Nanobody mutants against a DUF2171 domain-containing protein

The target was a DUF2171 domain-containing protein from a Candidatus Aminicenantes bacterium: MNKETLKKGTRIFYGGDMANDEGFGTITSQQTDKFGDFLTIKMDDGREFKSLTPALFSEEYLGHGGTRWVTKEAWEIFRKKTFARFIESAKATK

The starting nanobody, numbered sequentially along its chain, was: QVQLQESGGGLVQAGGSLRLSCAASGSTTRYSIMGWYRQAPGKQREFVAISQAEDISYAGSVKGRFTISRDNAKNTVYLQMNSLEPEDTAVYYCNVYKKGVNYWGQGTQVTVSA

Predicted starting complex, target first:
Amino acid sequence: MNKETLKKGTRIFYGGDMANDEGFGTITSQQTDKFGDFLTIKMDDGREFKSLTPALFSEEYLGHGGTRWVTKEAWEIFRKKTFARFIESAKATK
Amino acid sequence: QVQLQESGGGLVQAGGSLRLSCAASGSTTRYSIMGWYRQAPGKQREFVAISQAEDISYAGSVKGRFTISRDNAKNTVYLQMNSLEPEDTAVYYCNVYKKGVNYWGQGTQVTVSA
Repeated sequence: MNKETLKKGTRIFYGGDMANDEGFGTITSQQTDKFGDFLTIKMDDGREFKSLTPALFSEEYLGHGGTRWVTKEAWEIFRKKTFARFIESAKATK
Repeated sequence: QVQLQESGGGLVQAGGSLRLSCAASGSTTRYSIMGWYRQAPGKQREFVAISQAEDISYAGSVKGRFTISRDNAKNTVYLQMNSLEPEDTAVYYCNVYKKGVNYWGQGTQVTVSA
């Protein structure tokens, strides 16, 4: 994911893992040096993640495995699709 | 891991109201899909109301009469049921869907007499 998308102020979703809960956060800094771009993210629950790279971000959120960092917009696309499928499944069970 | 406990069921006359509560324990967020289903004797379980974040969907038969709401601080979802009809008689189940897994409560009986 490119650095113009992952700038200071960008809202993100972290999908979590076995040790870390999912949640939303904000990119609080993006720094570029000779080794690349580095992000700091402050989570809404107070957690802070430093020295993240844009390569950790996926363009799509898949809800499991492989996709741990996404923009809030990518998460909303997944959330809306999942909600729509859940409703259609509930209606089809009749 | 999520555990759910429903309450608020009972016997009510047609036209009456009830408010169901579902307290969740364990790890949930405002972004989990939470809702209410019901099952009448001899019928399949059907959805009643489902919510995720600010988005809500109701079954057609309850729209305008039932309202789902959430108190995220208490990790609790509610179902306000107004203008109850005998056809609303069922066991009502709370549901949470998180990361591909459905969690269900034990159910609470709602009986609406004519």

All structures and binding outcomes described here are computed predictions, and none comes from an experiment.

The first mutant took the starting nanobody as its template and made the change I50Y in CDR2, where the isoleucine lay against the target's helical residues F83 and F86. Predicted binding was far weaker, and I50 stayed. The mutant could not be placed reliably on the target, so its contacts are unknown. A long, rigid tyrosine may simply not fit where a compact aliphatic side chain had met two phenylalanines.

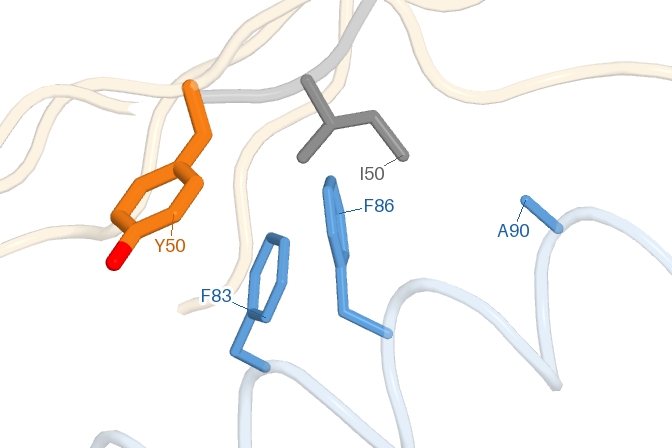
I50Y beside target residues F83, F86 and A90, with the old side chain in gray, the new one in orange and the target's residues in blue. Here and below, any dashes link polar atoms that lie close in one sampled model; the text goes by what most predictions agree on, which may be fewer bonds.

N102F changed a CDR3 asparagine that only grazed the target's F86. This was expected to hurt, and it was dropped. Again no dependable binding geometry emerged. One might have imagined two phenyl rings pairing up, and so marginal an original contact does little to explain the loss.

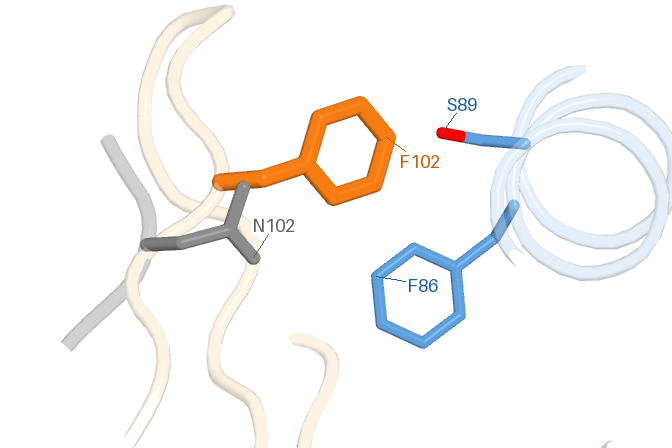
N102F with the target's F86 and S89.

In CDR1, Y31M replaced a tyrosine that rested against the target's F24 and W75. Predicted affinity decreased, so the tyrosine remained. The position of the mutant on the target was uncertain, but methionine, being slender and flexible, may offer these rings a less well-defined surface than tyrosine did.

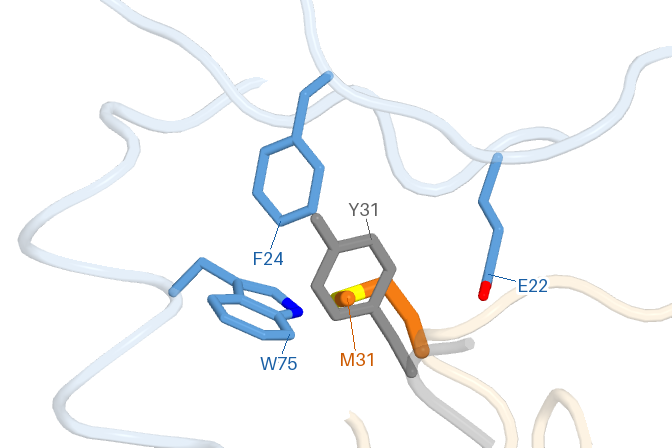
Y31M near E22, F24 and W75 of the target.

S57G removed the side chain of a CDR2 serine in contact with the target's I87. Predicted binding was essentially unchanged, and the template kept its serine. Glycine just brushed the target's F83 and I87, which suggests that the small polar side chain had been contributing little against this hydrophobic surface.

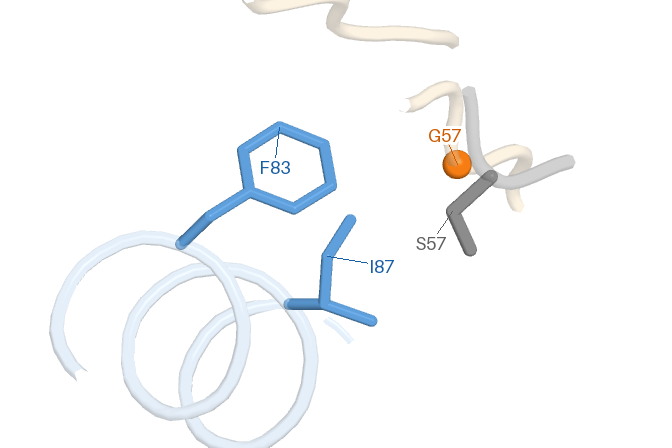
S57G alongside target residues F83 and I87.

Next came S51L, at a CDR2 serine that had only a glancing contact with the target's F83. The change was predicted to strengthen binding, and this mutant became the template. Leucine itself made no more of F83 than serine had. The gains appeared in CDR1, where the nanobody's T28 now met the target's D21 and formed a backbone hydrogen bond with it, and Y31 reached the target's F13. The benefit was probably indirect, perhaps through a shift in how the loops sat.

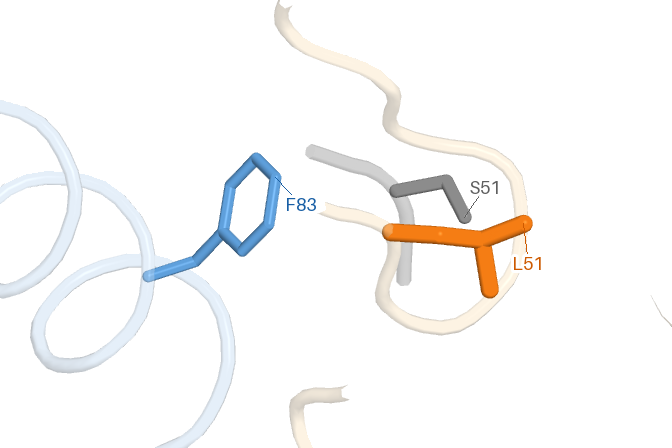
S51L and the target's F83.

On the S51L template, S27A took the hydroxyl off a CDR1 serine at the fringe of the target's D21. The predicted effect was neutral, and the change was not kept. Alanine stayed just as peripheral, so the hydroxyl appeared dispensable. Elsewhere the nanobody's I50 picked up the target's I87, with no evident benefit.

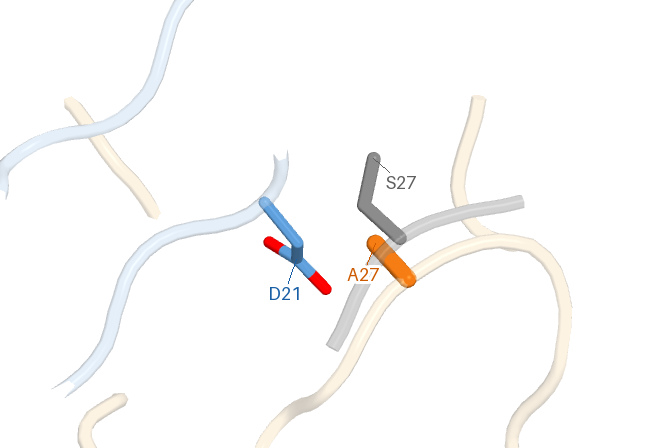
S27A next to D21 of the target.

Y31D altered the CDR1 tyrosine, which in this template lay among the target's F13, E22, G23, F24 and W75. Predicted binding was weaker, and Y31 was retained. Aspartate still touched F24 and W75, but it lost F13 and G23 and brought its negative charge close to that of E22. Repulsion and the loss of nonpolar surface probably both counted against it.

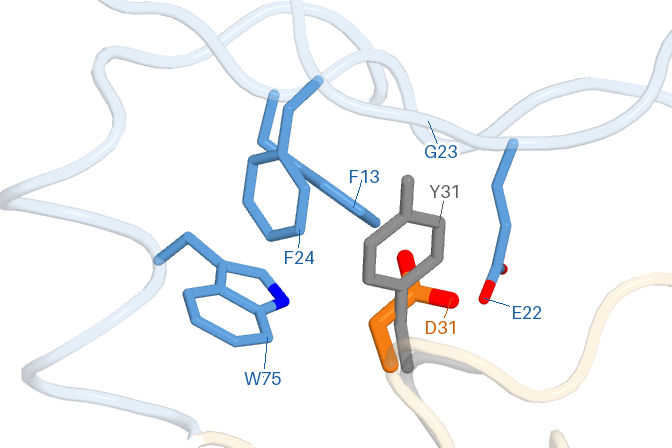
Y31D among target residues F13, E22, G23, F24 and W75.

D55T changed a CDR2 aspartate that formed a salt bridge with the target's R79 and leaned on F83. Predicted affinity decreased sharply, and the template stood. There was no trustworthy model of the mutant complex to inspect. A neutral threonine cannot replace the charge pairing with arginine, however, and that is the likeliest cause.

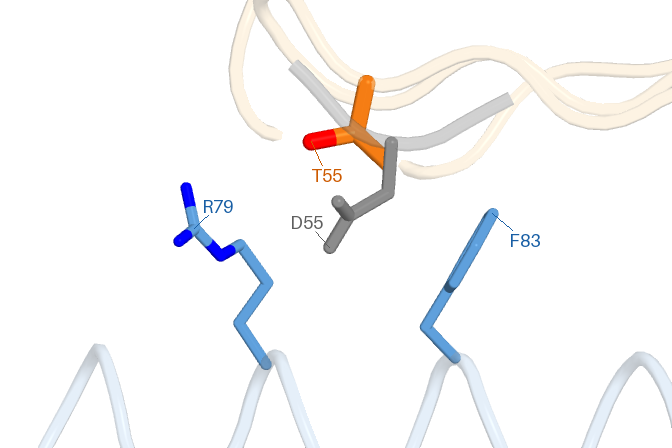
D55T with R79 and F83 of the target.

A53L enlarged a CDR2 alanine that sat against the same target arginine, R79. The predicted effect was positive, and L53 joined L51 in the template. Leucine kept the contact with R79 and extended to the target's W75. The indole ring and the aliphatic stem of the arginine both offer nonpolar surface, which the longer side chain presumably covered better than a methyl group could.

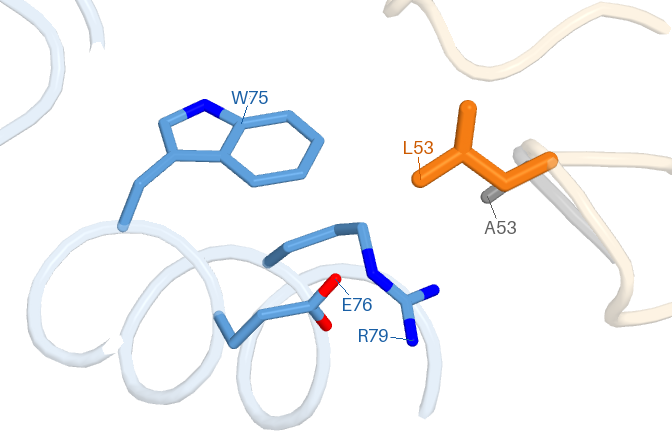
A53L facing the target's W75, E76 and R79.

With both leucines in place, Y31L substituted the tyrosine nestled against the target's F13, E22, G23, F24 and W75. Predicted affinity hardly moved, and the change was left out. Leucine held on to the aromatic partners F13, F24 and W75, although the contacts with E22 and G23 went, as did the backbone hydrogen bond from the nanobody's T28 to the target's D21. A branched hydrophobe evidently could stand in for the ring. Methionine had fared worse, albeit on an earlier template, so shape may matter as well as hydrophobicity.

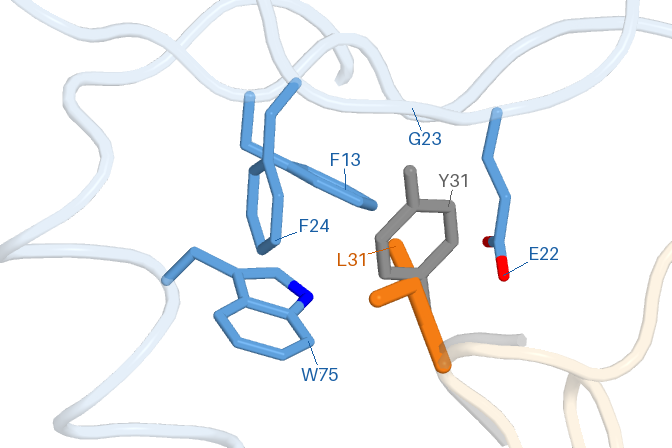
Y31L surrounded by F13, E22, G23, F24 and W75 of the target.

I33Y changed a CDR1 isoleucine that lay along the target helix at T82, F83 and F86. It was predicted to weaken binding severely, and was discarded. Yet tyrosine kept those neighbours and hydrogen-bonded to the backbone of T82 and F83. The nanobody also gained a salt bridge from its E54 to the target's R79 and a hydrogen bond from its S57 to the target's K91. These contacts do not account for the outcome. Possibly the bulky ring forced a less favorable seating on the helix, and added polar contacts were no guarantee of a better design.

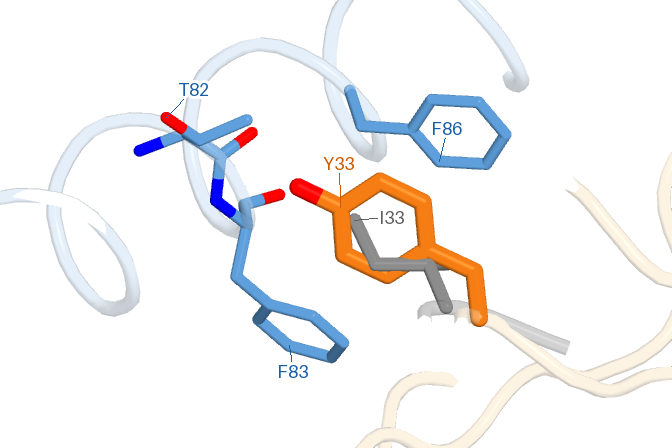
I33Y against target residues T82, F83 and F86.

I56V trimmed a CDR2 isoleucine that scarcely reached the target's F83. Predicted binding stayed about level, so I56 was left in place. Valine was equally remote, and the missing carbon had probably never been part of the interface.

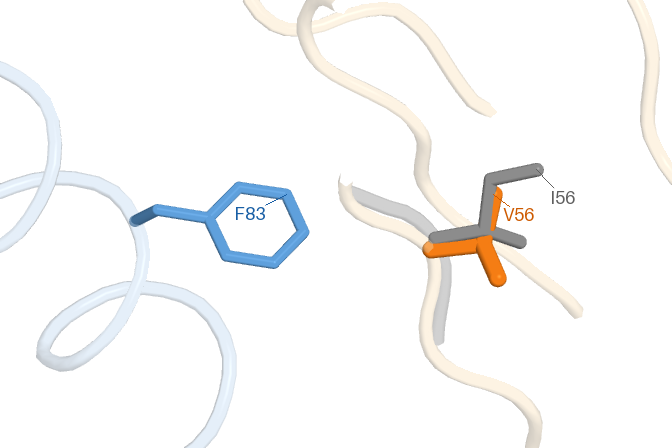
I56V near the target's F83.

T28F replaced the CDR1 threonine that contacted the target's D21 and made a backbone hydrogen bond to it. The predicted effect was negligible, and the template was unaltered. Phenylalanine lost the hydrogen bond and only skimmed D21. As with Y31L, that bond disappeared at no apparent cost, which makes it a doubtful explanation for the earlier gain from S51L.

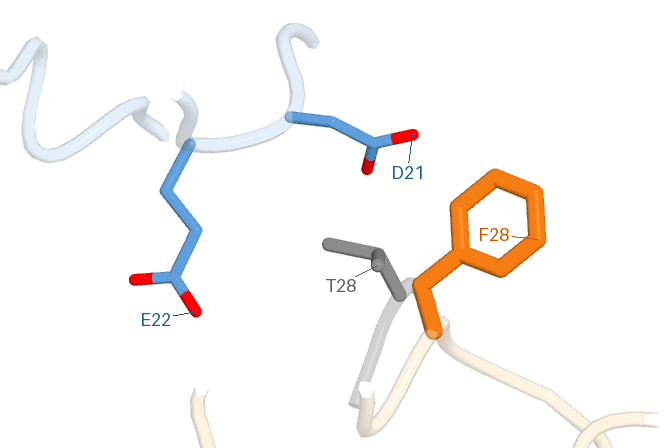
T28F beside D21 and E22 of the target.

L53Y exchanged the CDR2 leucine lying on the target's W75 and R79 for an aromatic residue. This was expected neither to help nor to hurt, and leucine was kept. Tyrosine preserved both contacts, spread to the target's F24 and E76, and hydrogen-bonded to its K72. There was clearly room in the model, but leucine may already have covered the surface that mattered, and an exposed hydrogen bond often gains little over one to water.

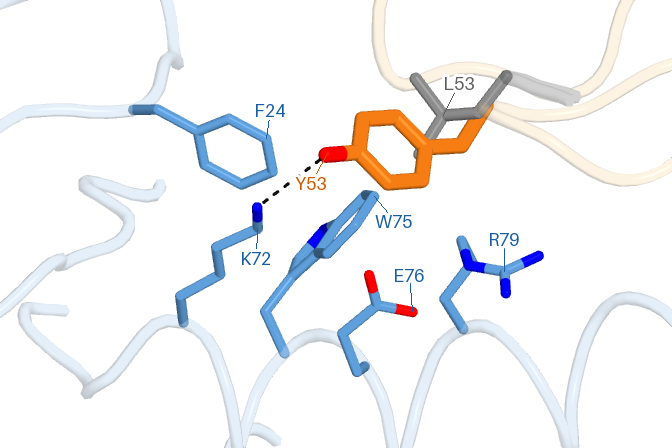
L53Y with target residues F24, K72, W75, E76 and R79.

I33T put a smaller, polar residue in place of the isoleucine touching the target's T82, F83 and F86. Predicted binding was weaker, and I33 stayed. Threonine still met both phenylalanines but no longer T82, and a new contact between the nanobody's I50 and the target's I87 did not compensate. Taken with I33Y, this suggests a site that needs a nonpolar side chain of about isoleucine's size.

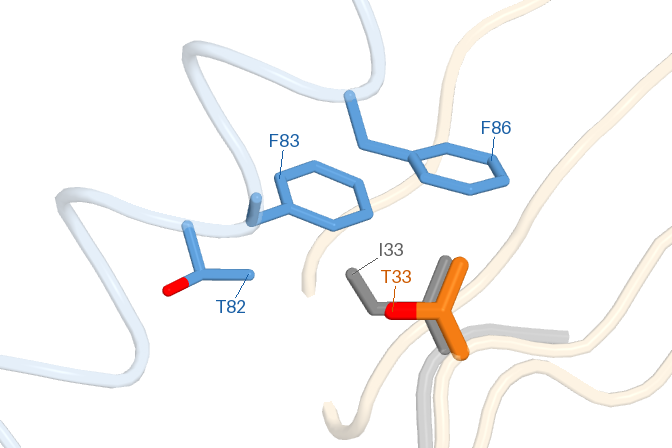
I33T at the target's T82, F83 and F86.

S57V changed the CDR2 serine resting on the target's I87. Predicted affinity increased, and V57 was carried into the template. Valine engaged both F83 and I87 of the target, and the nanobody's I50 also reached I87. That I50 contact had appeared before without any gain, so the valine's own burial is the more likely reason. This fits the neutral glycine result too, since serine offered little to lose, whereas a branched hydrophobe had something to add.

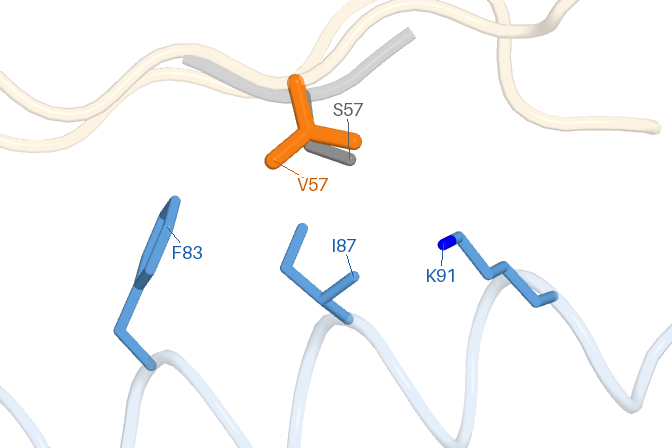
S57V alongside F83, I87 and K91 of the target.

On this template, Y31F removed the hydroxyl from the tyrosine set against the target's F13, E22, G23, F24 and W75. Predicted binding was much the same, and the change was not adopted. Phenylalanine reproduced all of those contacts, implying that the ring did the work and the hydroxyl added little.

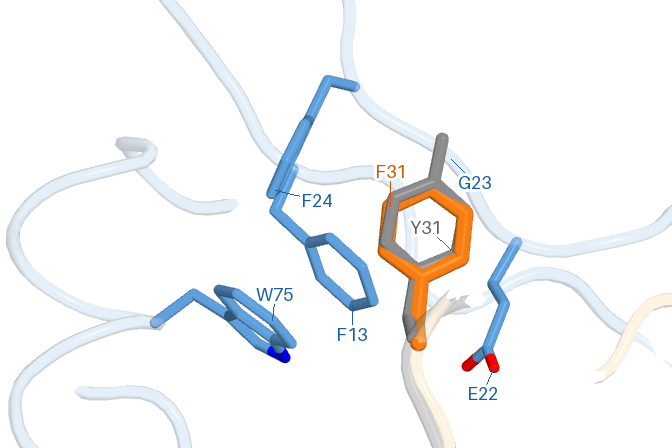
Y31F amid target residues F13, E22, G23, F24 and W75.

The best design overall carried S51L, A53L and S57V, all in CDR2. Its predicted binding was far stronger than that of the starting nanobody, and its interface was modelled with confidence. Its sequence was: QVQLQESGGGLVQAGGSLRLSCAASGSTTRYSIMGWYRQAPGKQREFVAILQLEDIVYAGSVKGRFTISRDNAKNTVYLQMNSLEPEDTAVYYCNVYKKGVNYWGQGTQVTVSA

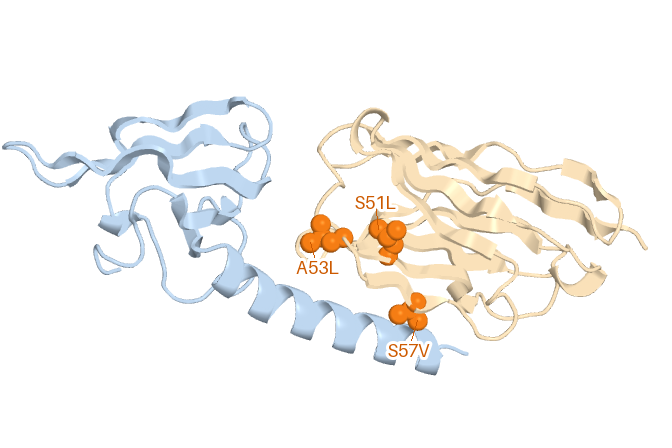
The whole final complex, with the target in pale blue, the nanobody in pale orange and the side chains that differ from the start as orange spheres.

The predictions favored, above all, well-fitted nonpolar side chains along the target's helical face at F83, F86 and I87. The nanobody covered it with I33, I50 and V57, flanked by Y97 on the target's F86 and framework F47 on its A90 and K91. Near the target's W75 and R79, position 53 did better with leucine than with alanine, and tyrosine served about as well as leucine. The aromatic patch of F13, F24 and W75 accepted tyrosine, phenylalanine or leucine at nanobody position 31. Leucine was also preferred to serine at 51, apparently for indirect reasons.

Among polar contacts, the predictions most clearly supported an acidic residue at nanobody position 55, paired with the target's R79. In the final model Q52 also hydrogen-bonded to that arginine, and K99 to the backbone of the target's G15, though neither nanobody residue was varied. The changes tried at the peripheral positions 27, 28 and 56 made little difference. The predictions argued against tyrosine at 33 or 50, phenylalanine at 102, threonine at 33 or 55, and methionine at 31, where a negative charge beside the target's E22 was also best avoided.